Designing a minibinder against a bacterial DUF523 domain-containing protein

The target is a bacterial DUF523 domain-containing protein, with this sequence: MEKVLVSACFLGNPVRYNGTDLNVAEKVDTQAQAILDSWAKEGRIVSICPEVSGGLPTPRPPAELQLDGRVVDDTGEDVSSEFLKGAENALALCQRFNIKVAVLTESSPSCGSTLIYDGSFSNTKIPGKGITAKLLSENGIKVFSQFSLEEARAFLEKLEA

We start from this minibinder: SLMYELRDYYYPKIDEAGTELGKLVKARLEEIVEMYEKGEGDDEDLEEMFYSIAQNYVDNFLN

The two are predicted to dock like this:
């Protein structure tokens, strides 16, 4: 049975800094919830919060990926080593459990798969991958977001066919 | 607008692939465009959601 890595912030813990959700688009996706519930019942889910796993507290200052590749929080602290450690821990789980599919939080500096914040702390998003999403992708793991759970399920089904 | 630029860029790619999954993805993208046209929600959030779904499909199924 194929396992799936799921970012822990999907699983109902207050690991997001401010506790808000993306109200309009996420509010009505009952299919995404059903997929996660089904995977949980089947014992497929391996969960991680890469930022916490890498040594960051909850709560914590928000952080954004910089143009030079560092990760810096809004107090000016360089948290790159914690982010890299979290990404390495996520990859290690994938290797340990032979995981080929990950569902990570979009726009996160660790987990964003298509969008990231631009490093200016101005709520500006640009195309890009977070540190964890990039590392997993480079190691052959297919990375999906909370917006693409149906596609993730389709890929898992193809693998098991 | 950016929404229509995204649509015009991604719909041909999805249509050319012709997969059953691509049809599902396109149907969801059409719903997002409809919300945008009706003024439902934040325009930037809808554009970001569109991009994320479309590019994720391209990355994982077409590339």

Every structure here is computed, and every effect on binding is a prediction from the modelled interface rather than a measurement.

1. We begin with Tyr51Leu/Phe61Val, and computed binding goes down sharply. In the starting binder, both residues sit on helix 3: Tyr51 rests against the target's Thr114, Leu115 and Pro127, and Phe61 against its Phe144, Glu151 and Phe155. With smaller side chains, the binder finds no reliable placement. Losing aromatic surface is a plausible cause, though we cannot divide the blame between the changes.

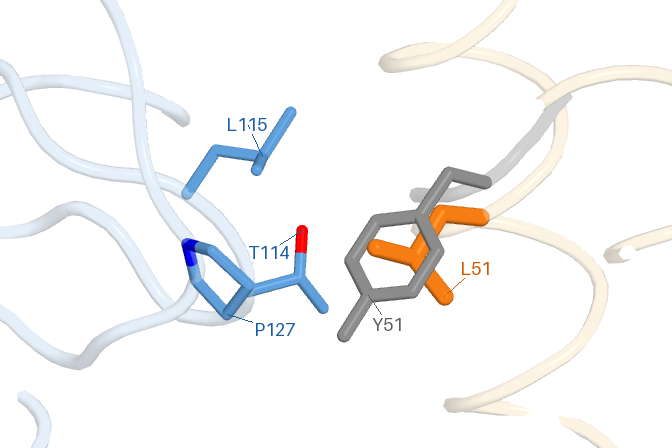
Tyr51Leu, with the old side chain in gray, the new one in orange, and target residues Thr114, Leu115 and Pro127 in blue. Here and below, any dashes link polar atoms that lie close in one sampled model; the text follows the consensus of the predictions, so the two can differ.

2. Back on the starting sequence, Ile53Phe/Asp59Gln is predicted to bind far worse. On helix 3, Ile53 touches the target's Phe147, and Asp59 forms a salt bridge with its Lys129. The new design has no convincing bound structure, perhaps because the ring crowds Phe147, because neutral glutamine gives up the charge pair, or both.

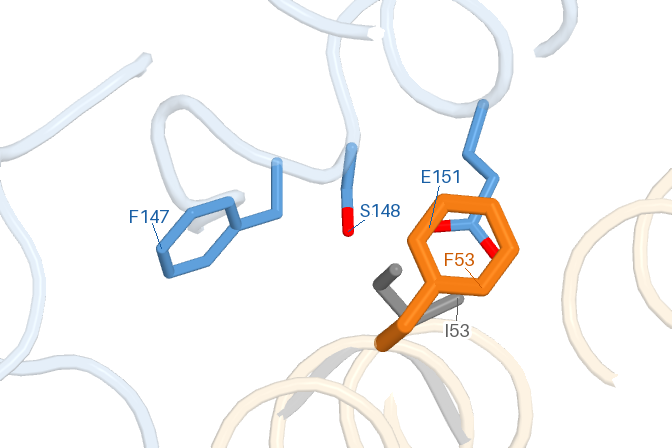
Ile53Phe beside target residues Phe147, Ser148 and Glu151.

3. With Gln55Leu, predicted affinity decreases. Either side chain at this helix 3 position meets the target's Thr114, but the binder's Tyr51 now loses touch with target Pro127. A polar glutamine may simply be the better neighbor for a threonine.

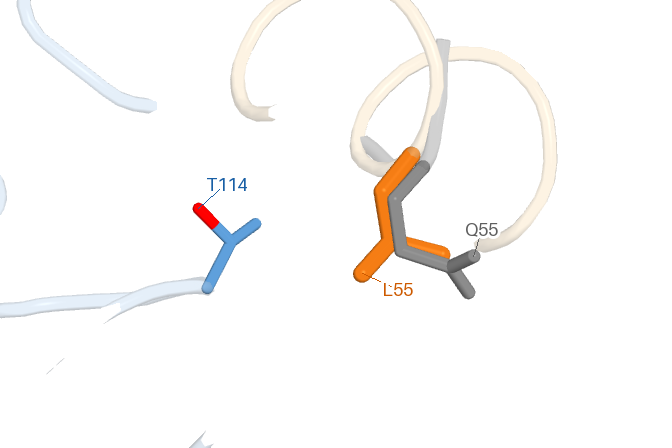
Gln55Leu next to the target's Thr114.

4. On helix 2, Val25Arg sends computed binding down. Valine lies against the target's Glu151. Arginine keeps that contact and adds salt bridges to target Glu150 and Glu151, while the binder's Leu21 loses Glu151 and its Glu48 gains target Phe147. The binder's Arg28 already pairs with those glutamates, so another arginine may bring more crowding than useful attraction.

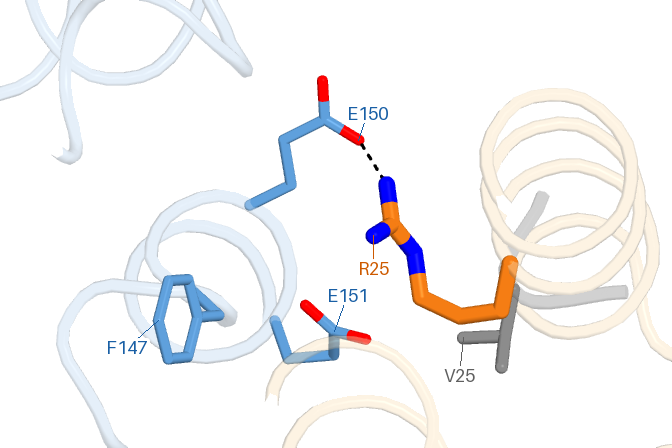
Val25Arg with target residues Phe147, Glu150 and Glu151.

5. Asn56Tyr brings a large decrease in predicted affinity. The small, polar asparagine on helix 3 sits against the target's Ser148, and with tyrosine there, no dependable complex emerges. The ring is probably too bulky for this spot. The starting design remains the current lead.

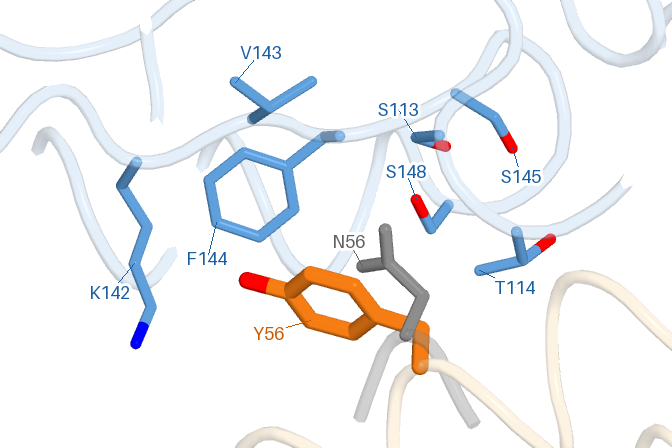
Asn56Tyr among target residues including Ser113, Phe144, Ser145 and Ser148.

6. Next is Glu5Arg/Leu6Met, which is predicted to bind better and becomes the current lead. These helix 1 positions make no lasting contact with the target before or after, although the binder's Ser52 now reaches target Phe147. The effect may pass through the packing of the binder's own helices, but the contacts do not explain it.

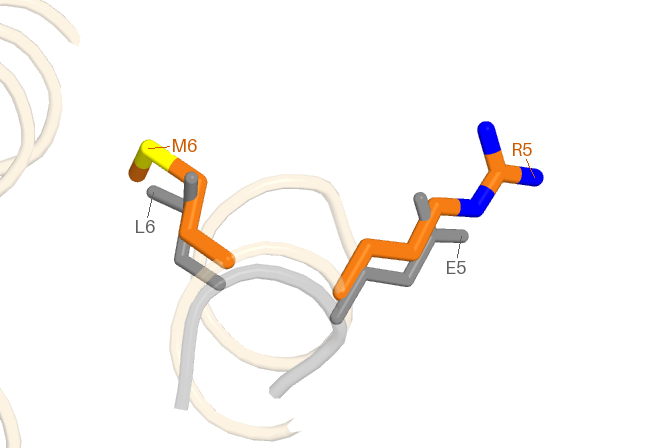
Glu5Arg/Leu6Met, with no target residue near enough to draw.

7. Computed binding goes up with Tyr51Phe, and we carry the change forward. The ring still lies against the target's Thr114, Leu115 and Pro127, so this largely nonpolar patch seems to have no need for the hydroxyl. Contacts also appear farther away: binder Ile32 meets target Val28, binder Met35 meets target Lys27, and binder Glu40 forms a salt bridge with that lysine. Part of the gain may come from how the whole binder settles.

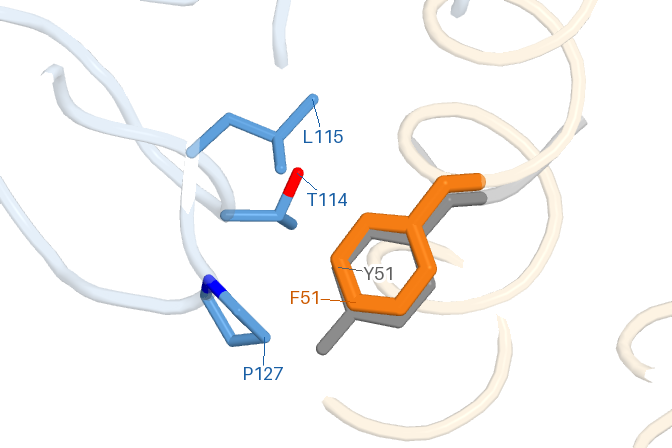
Tyr51Phe against the target's Thr114, Leu115 and Pro127.

8. The Leu21Tyr/Glu48Arg design is predicted to bind much worse. In the current lead, Leu21 on helix 2 touches target Ala154. Glu48 on helix 3 hydrogen-bonds to the target's Ser107, lies along its Leu115 and Phe147, and pairs with its Lys125. The altered binder cannot be placed with confidence. An arginine facing that lysine would be expected to repel it, though the tyrosine may also contribute.

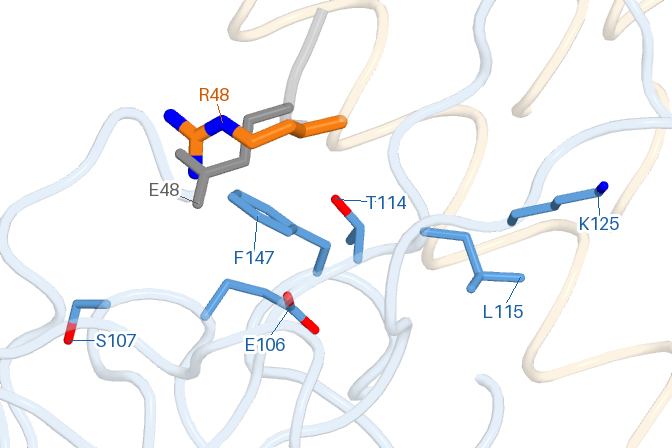
Glu48Arg with target residues including Ser107, Leu115, Lys125 and Phe147.

9. Predicted affinity decreases steeply for Arg28Phe/Gln55Tyr. Arg28 on helix 2 forms salt bridges with the target's Asp29 and Glu151 and a hydrogen bond to the backbone of its Phe147, while binder Gln55 touches target Thr114. A phenylalanine side chain can supply none of those polar bonds, which may be why the binder's position becomes uncertain. Extra bulk at position 55 could matter too.

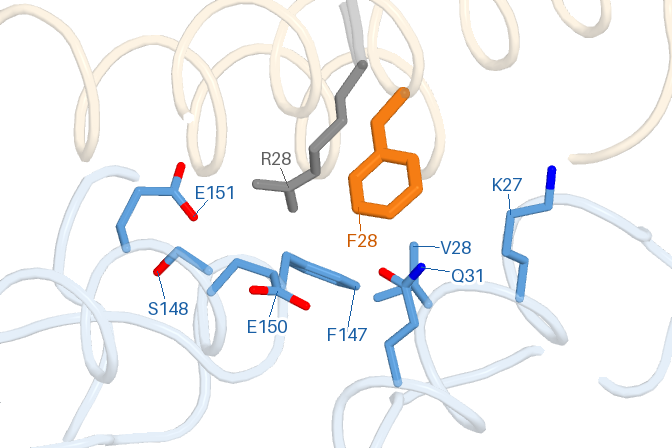
Arg28Phe near target residues including Val28, Phe147, Glu150 and Glu151.

10. With Glu48Asn/Ile53Pro, computed binding goes far down. Asn48 keeps target Leu115 but loses the glutamate's links to target Ser107, Lys125 and Phe147. Pro53 still touches Phe147, yet proline lacks a backbone NH and may distort helix 3. The binder's Ile32, Met35 and Glu40 also let go of the target's Val28 and Lys27.

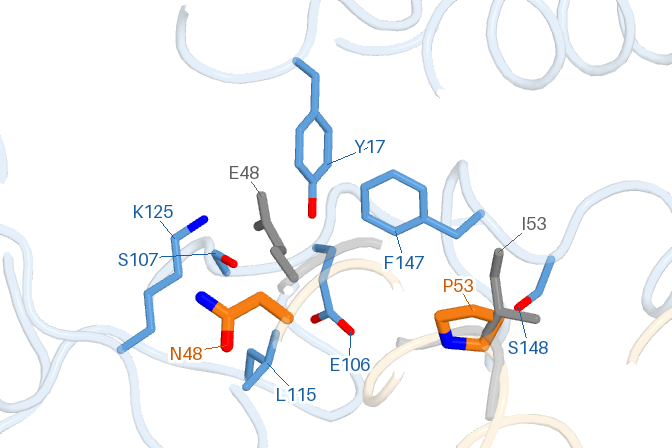
Glu48Asn/Ile53Pro with target residues including Ser107, Leu115, Lys125 and Phe147.

11. Asn56Gln is predicted to bind far worse. In the current lead, Asn56 hydrogen-bonds to target Ser113. Glutamine keeps that bond, adds others to the target's Ser145 and Ser148, and touches its Thr114 and Phe144, while binder Glu48 loses its bond to target Ser107. These contacts hardly explain so large a drop. Taken with the tyrosine result, it suggests that this position tolerates little extra length.

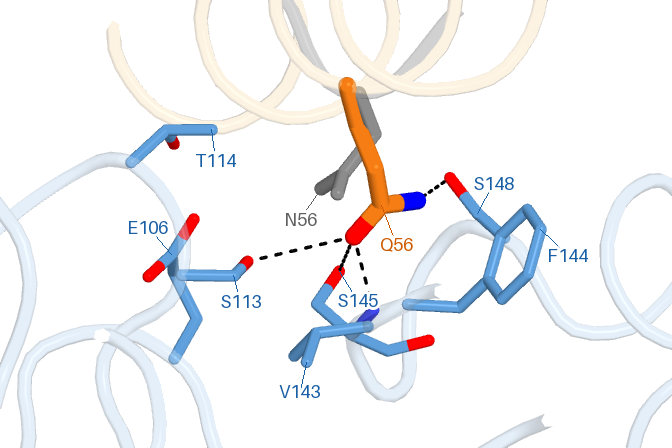
Asn56Gln among target residues including Ser113, Thr114, Phe144, Ser145 and Ser148.

12. For Leu21Tyr/Phe61Ile, predicted affinity decreases greatly. Tyr21 keeps target Ala154, reaches the target's Phe155 and Lys158, and hydrogen-bonds to the backbone of its Glu151. Ile61 holds only Phe155, giving up target Phe144 and Glu151. Elsewhere, binder Asn56 gains a bond to target Ser148, while the binder's Ile32, Glu40 and Ser52 lose contacts. The missing ring at 61 is a reasonable suspect, but Leu21Tyr has also appeared in an earlier poor design.

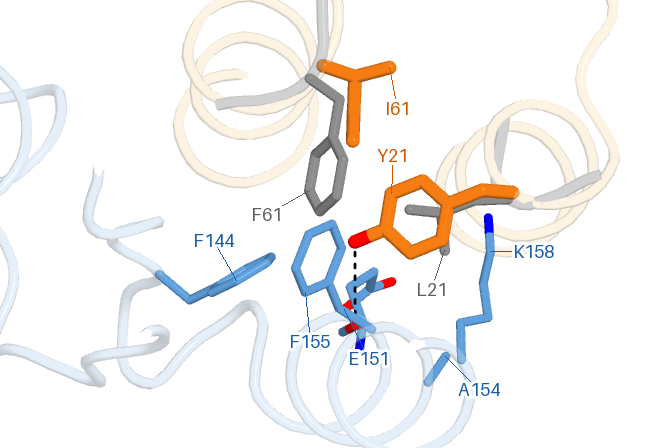
Leu21Tyr/Phe61Ile, with the old binder laid onto the new pose, beside target residues Phe144, Glu151, Ala154, Phe155 and Lys158.

13. Glu31Lys/Glu44Asp increases predicted affinity, and this design takes over as the current lead. Both positions lie at the rim. On helix 2, Glu31 only grazes target Lys27, and Lys31 grazes that residue and target Val28. On helix 3, position 44 trades a faint contact with target Asn123 for one with target Lys125. Binder Leu21 also picks up target Glu151. Such light contacts leave the reason for the gain unclear.

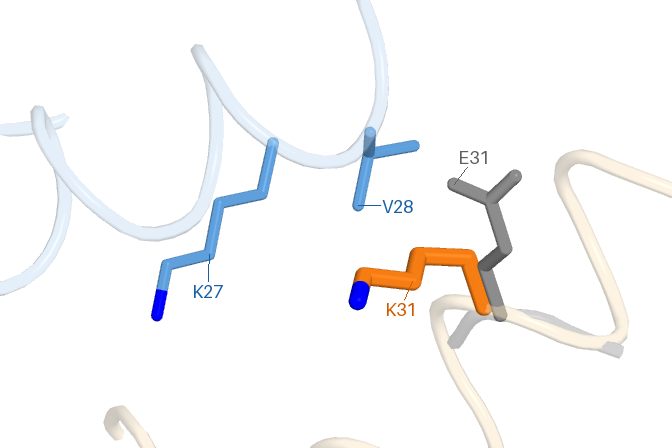
Glu31Lys beside the target's Lys27 and Val28.

14. Computed binding goes down heavily with Arg28Asn/Asp59Glu. Asn28 touches the target's Val28 and hydrogen-bonds to its Glu150, but lacks arginine's bonds to target Glu151 and the Phe147 backbone. Glu59 forms a salt bridge with target Lys129, which Asp59 only brushes in the current lead, and binder Leu24 gains target Glu150. These additions apparently cannot make up for the long, charged arginine, although neither change is tested alone.

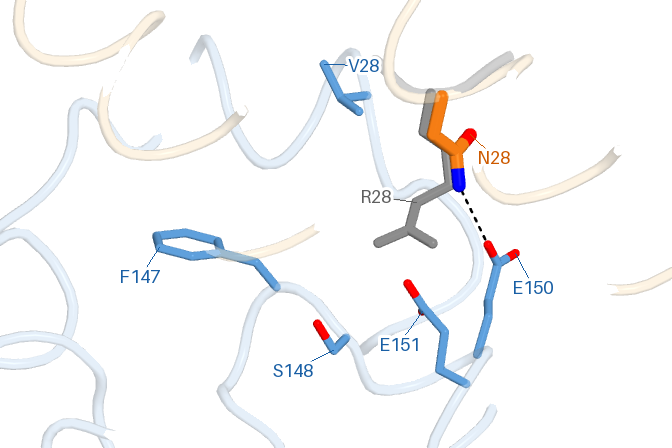
Arg28Asn with target residues including Val28, Phe147, Glu150 and Glu151.

15. The Arg28Tyr/Asn60Trp design is predicted to bind much worse, and its docking is uncertain. Besides removing Arg28 and its bonds, it replaces Asn60 of helix 3, which nestles against the target's Lys142 and Phe144 and hydrogen-bonds to the backbone of its Val143. Large rings are probably poor substitutes where a side chain must meet the target's backbone precisely.

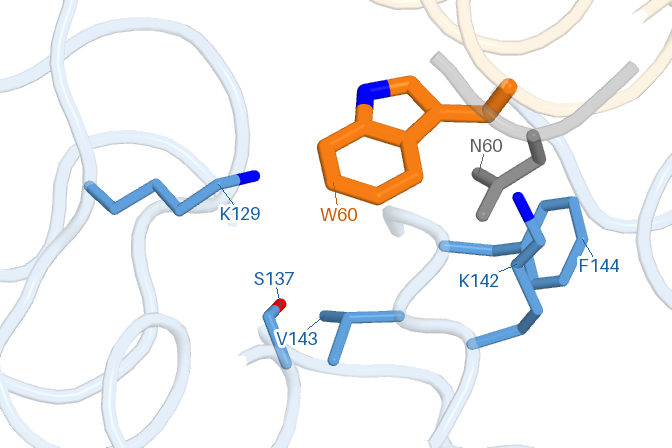
Asn60Trp near target residues including Lys142, Val143 and Phe144.

16. Asp45Tyr/Ser52Ile produces a steep decrease in predicted affinity. On helix 3, Asp45 sits near the like charge of target Asp21, while Ser52 hydrogen-bonds to the target's Glu106 and Ser145 and touches its Phe147. The new design settles into no trustworthy arrangement. Any relief of repulsion may be outweighed by forcing a branched, nonpolar side chain into the serine's polar niche.

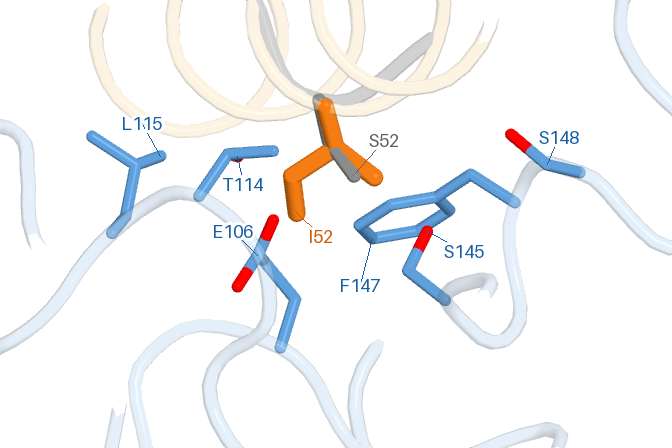
Ser52Ile, with the variant laid onto the earlier design's pose, among target residues including Glu106, Ser145 and Phe147.

17. With Arg28Thr/Asp45Tyr, computed binding goes down by a wide margin. The arginine's bonds to target Phe147 and Glu151 are gone, and Thr28 instead meets target Leu67. Position 45 moves from near target Asp21 to skim target Asp68, and the binder's Leu21 and Ser52 lose target Glu151 and Phe147, respectively. The binder appears to have shifted to another surface, plausibly for want of its arginine anchor.

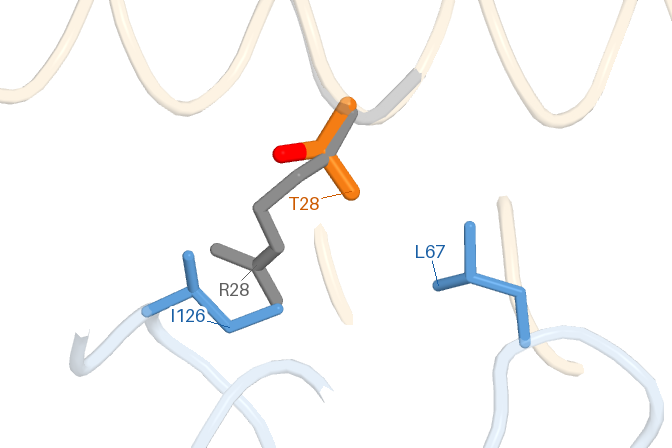
Arg28Thr, with the old binder laid onto the new pose, beside target residues Leu67 and Ile126.

The best overall is design 13, which carries Glu5Arg/Leu6Met/Glu31Lys/Glu44Asp/Tyr51Phe and is predicted to bind far better than the start: SLMYRMRDYYYPKIDEAGTELGKLVKARLEKIVEMYEKGEGDDDDLEEMFFSIAQNYVDNFLN

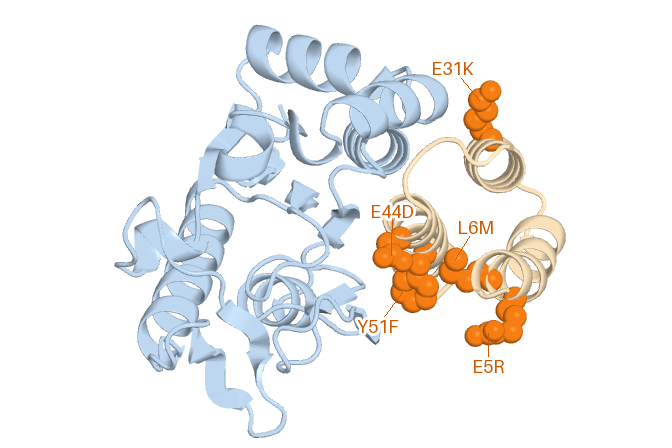
The final complex, with the target in pale blue, the binder in pale orange, and side chains that differ from the start as orange spheres.

So what does this target want? The predictions favor an interface carried by the binder's helices 2 and 3. Binder Met49 and Ile53 offer nonpolar surface to target Phe147, and binder Leu21 and Val25 cover the area around target Glu151. Rings are favored at binder position 51, where phenylalanine beats tyrosine against target Leu115 and Pro127, and probably at 61, facing target Phe144 and Phe155.

Among the polar residues, the predictions favor a short amide at binder position 56 and glutamine over leucine at 55. They also support keeping Arg28 for target Glu151, Glu48 for target Lys125, a small hydroxyl at 52 for target Glu106, and Asn60 for the backbone of target Val143, though that evidence comes from paired changes.

They argue against extra bulk at binder positions 52, 56 and 60, arginine at 25 or 48, and proline within helix 3. Added hydrogen bonds or salt bridges do not by themselves raise predicted affinity. The computed gains come from preserving the central contacts, trimming a hydroxyl, and changing residues at the rim or away from the interface.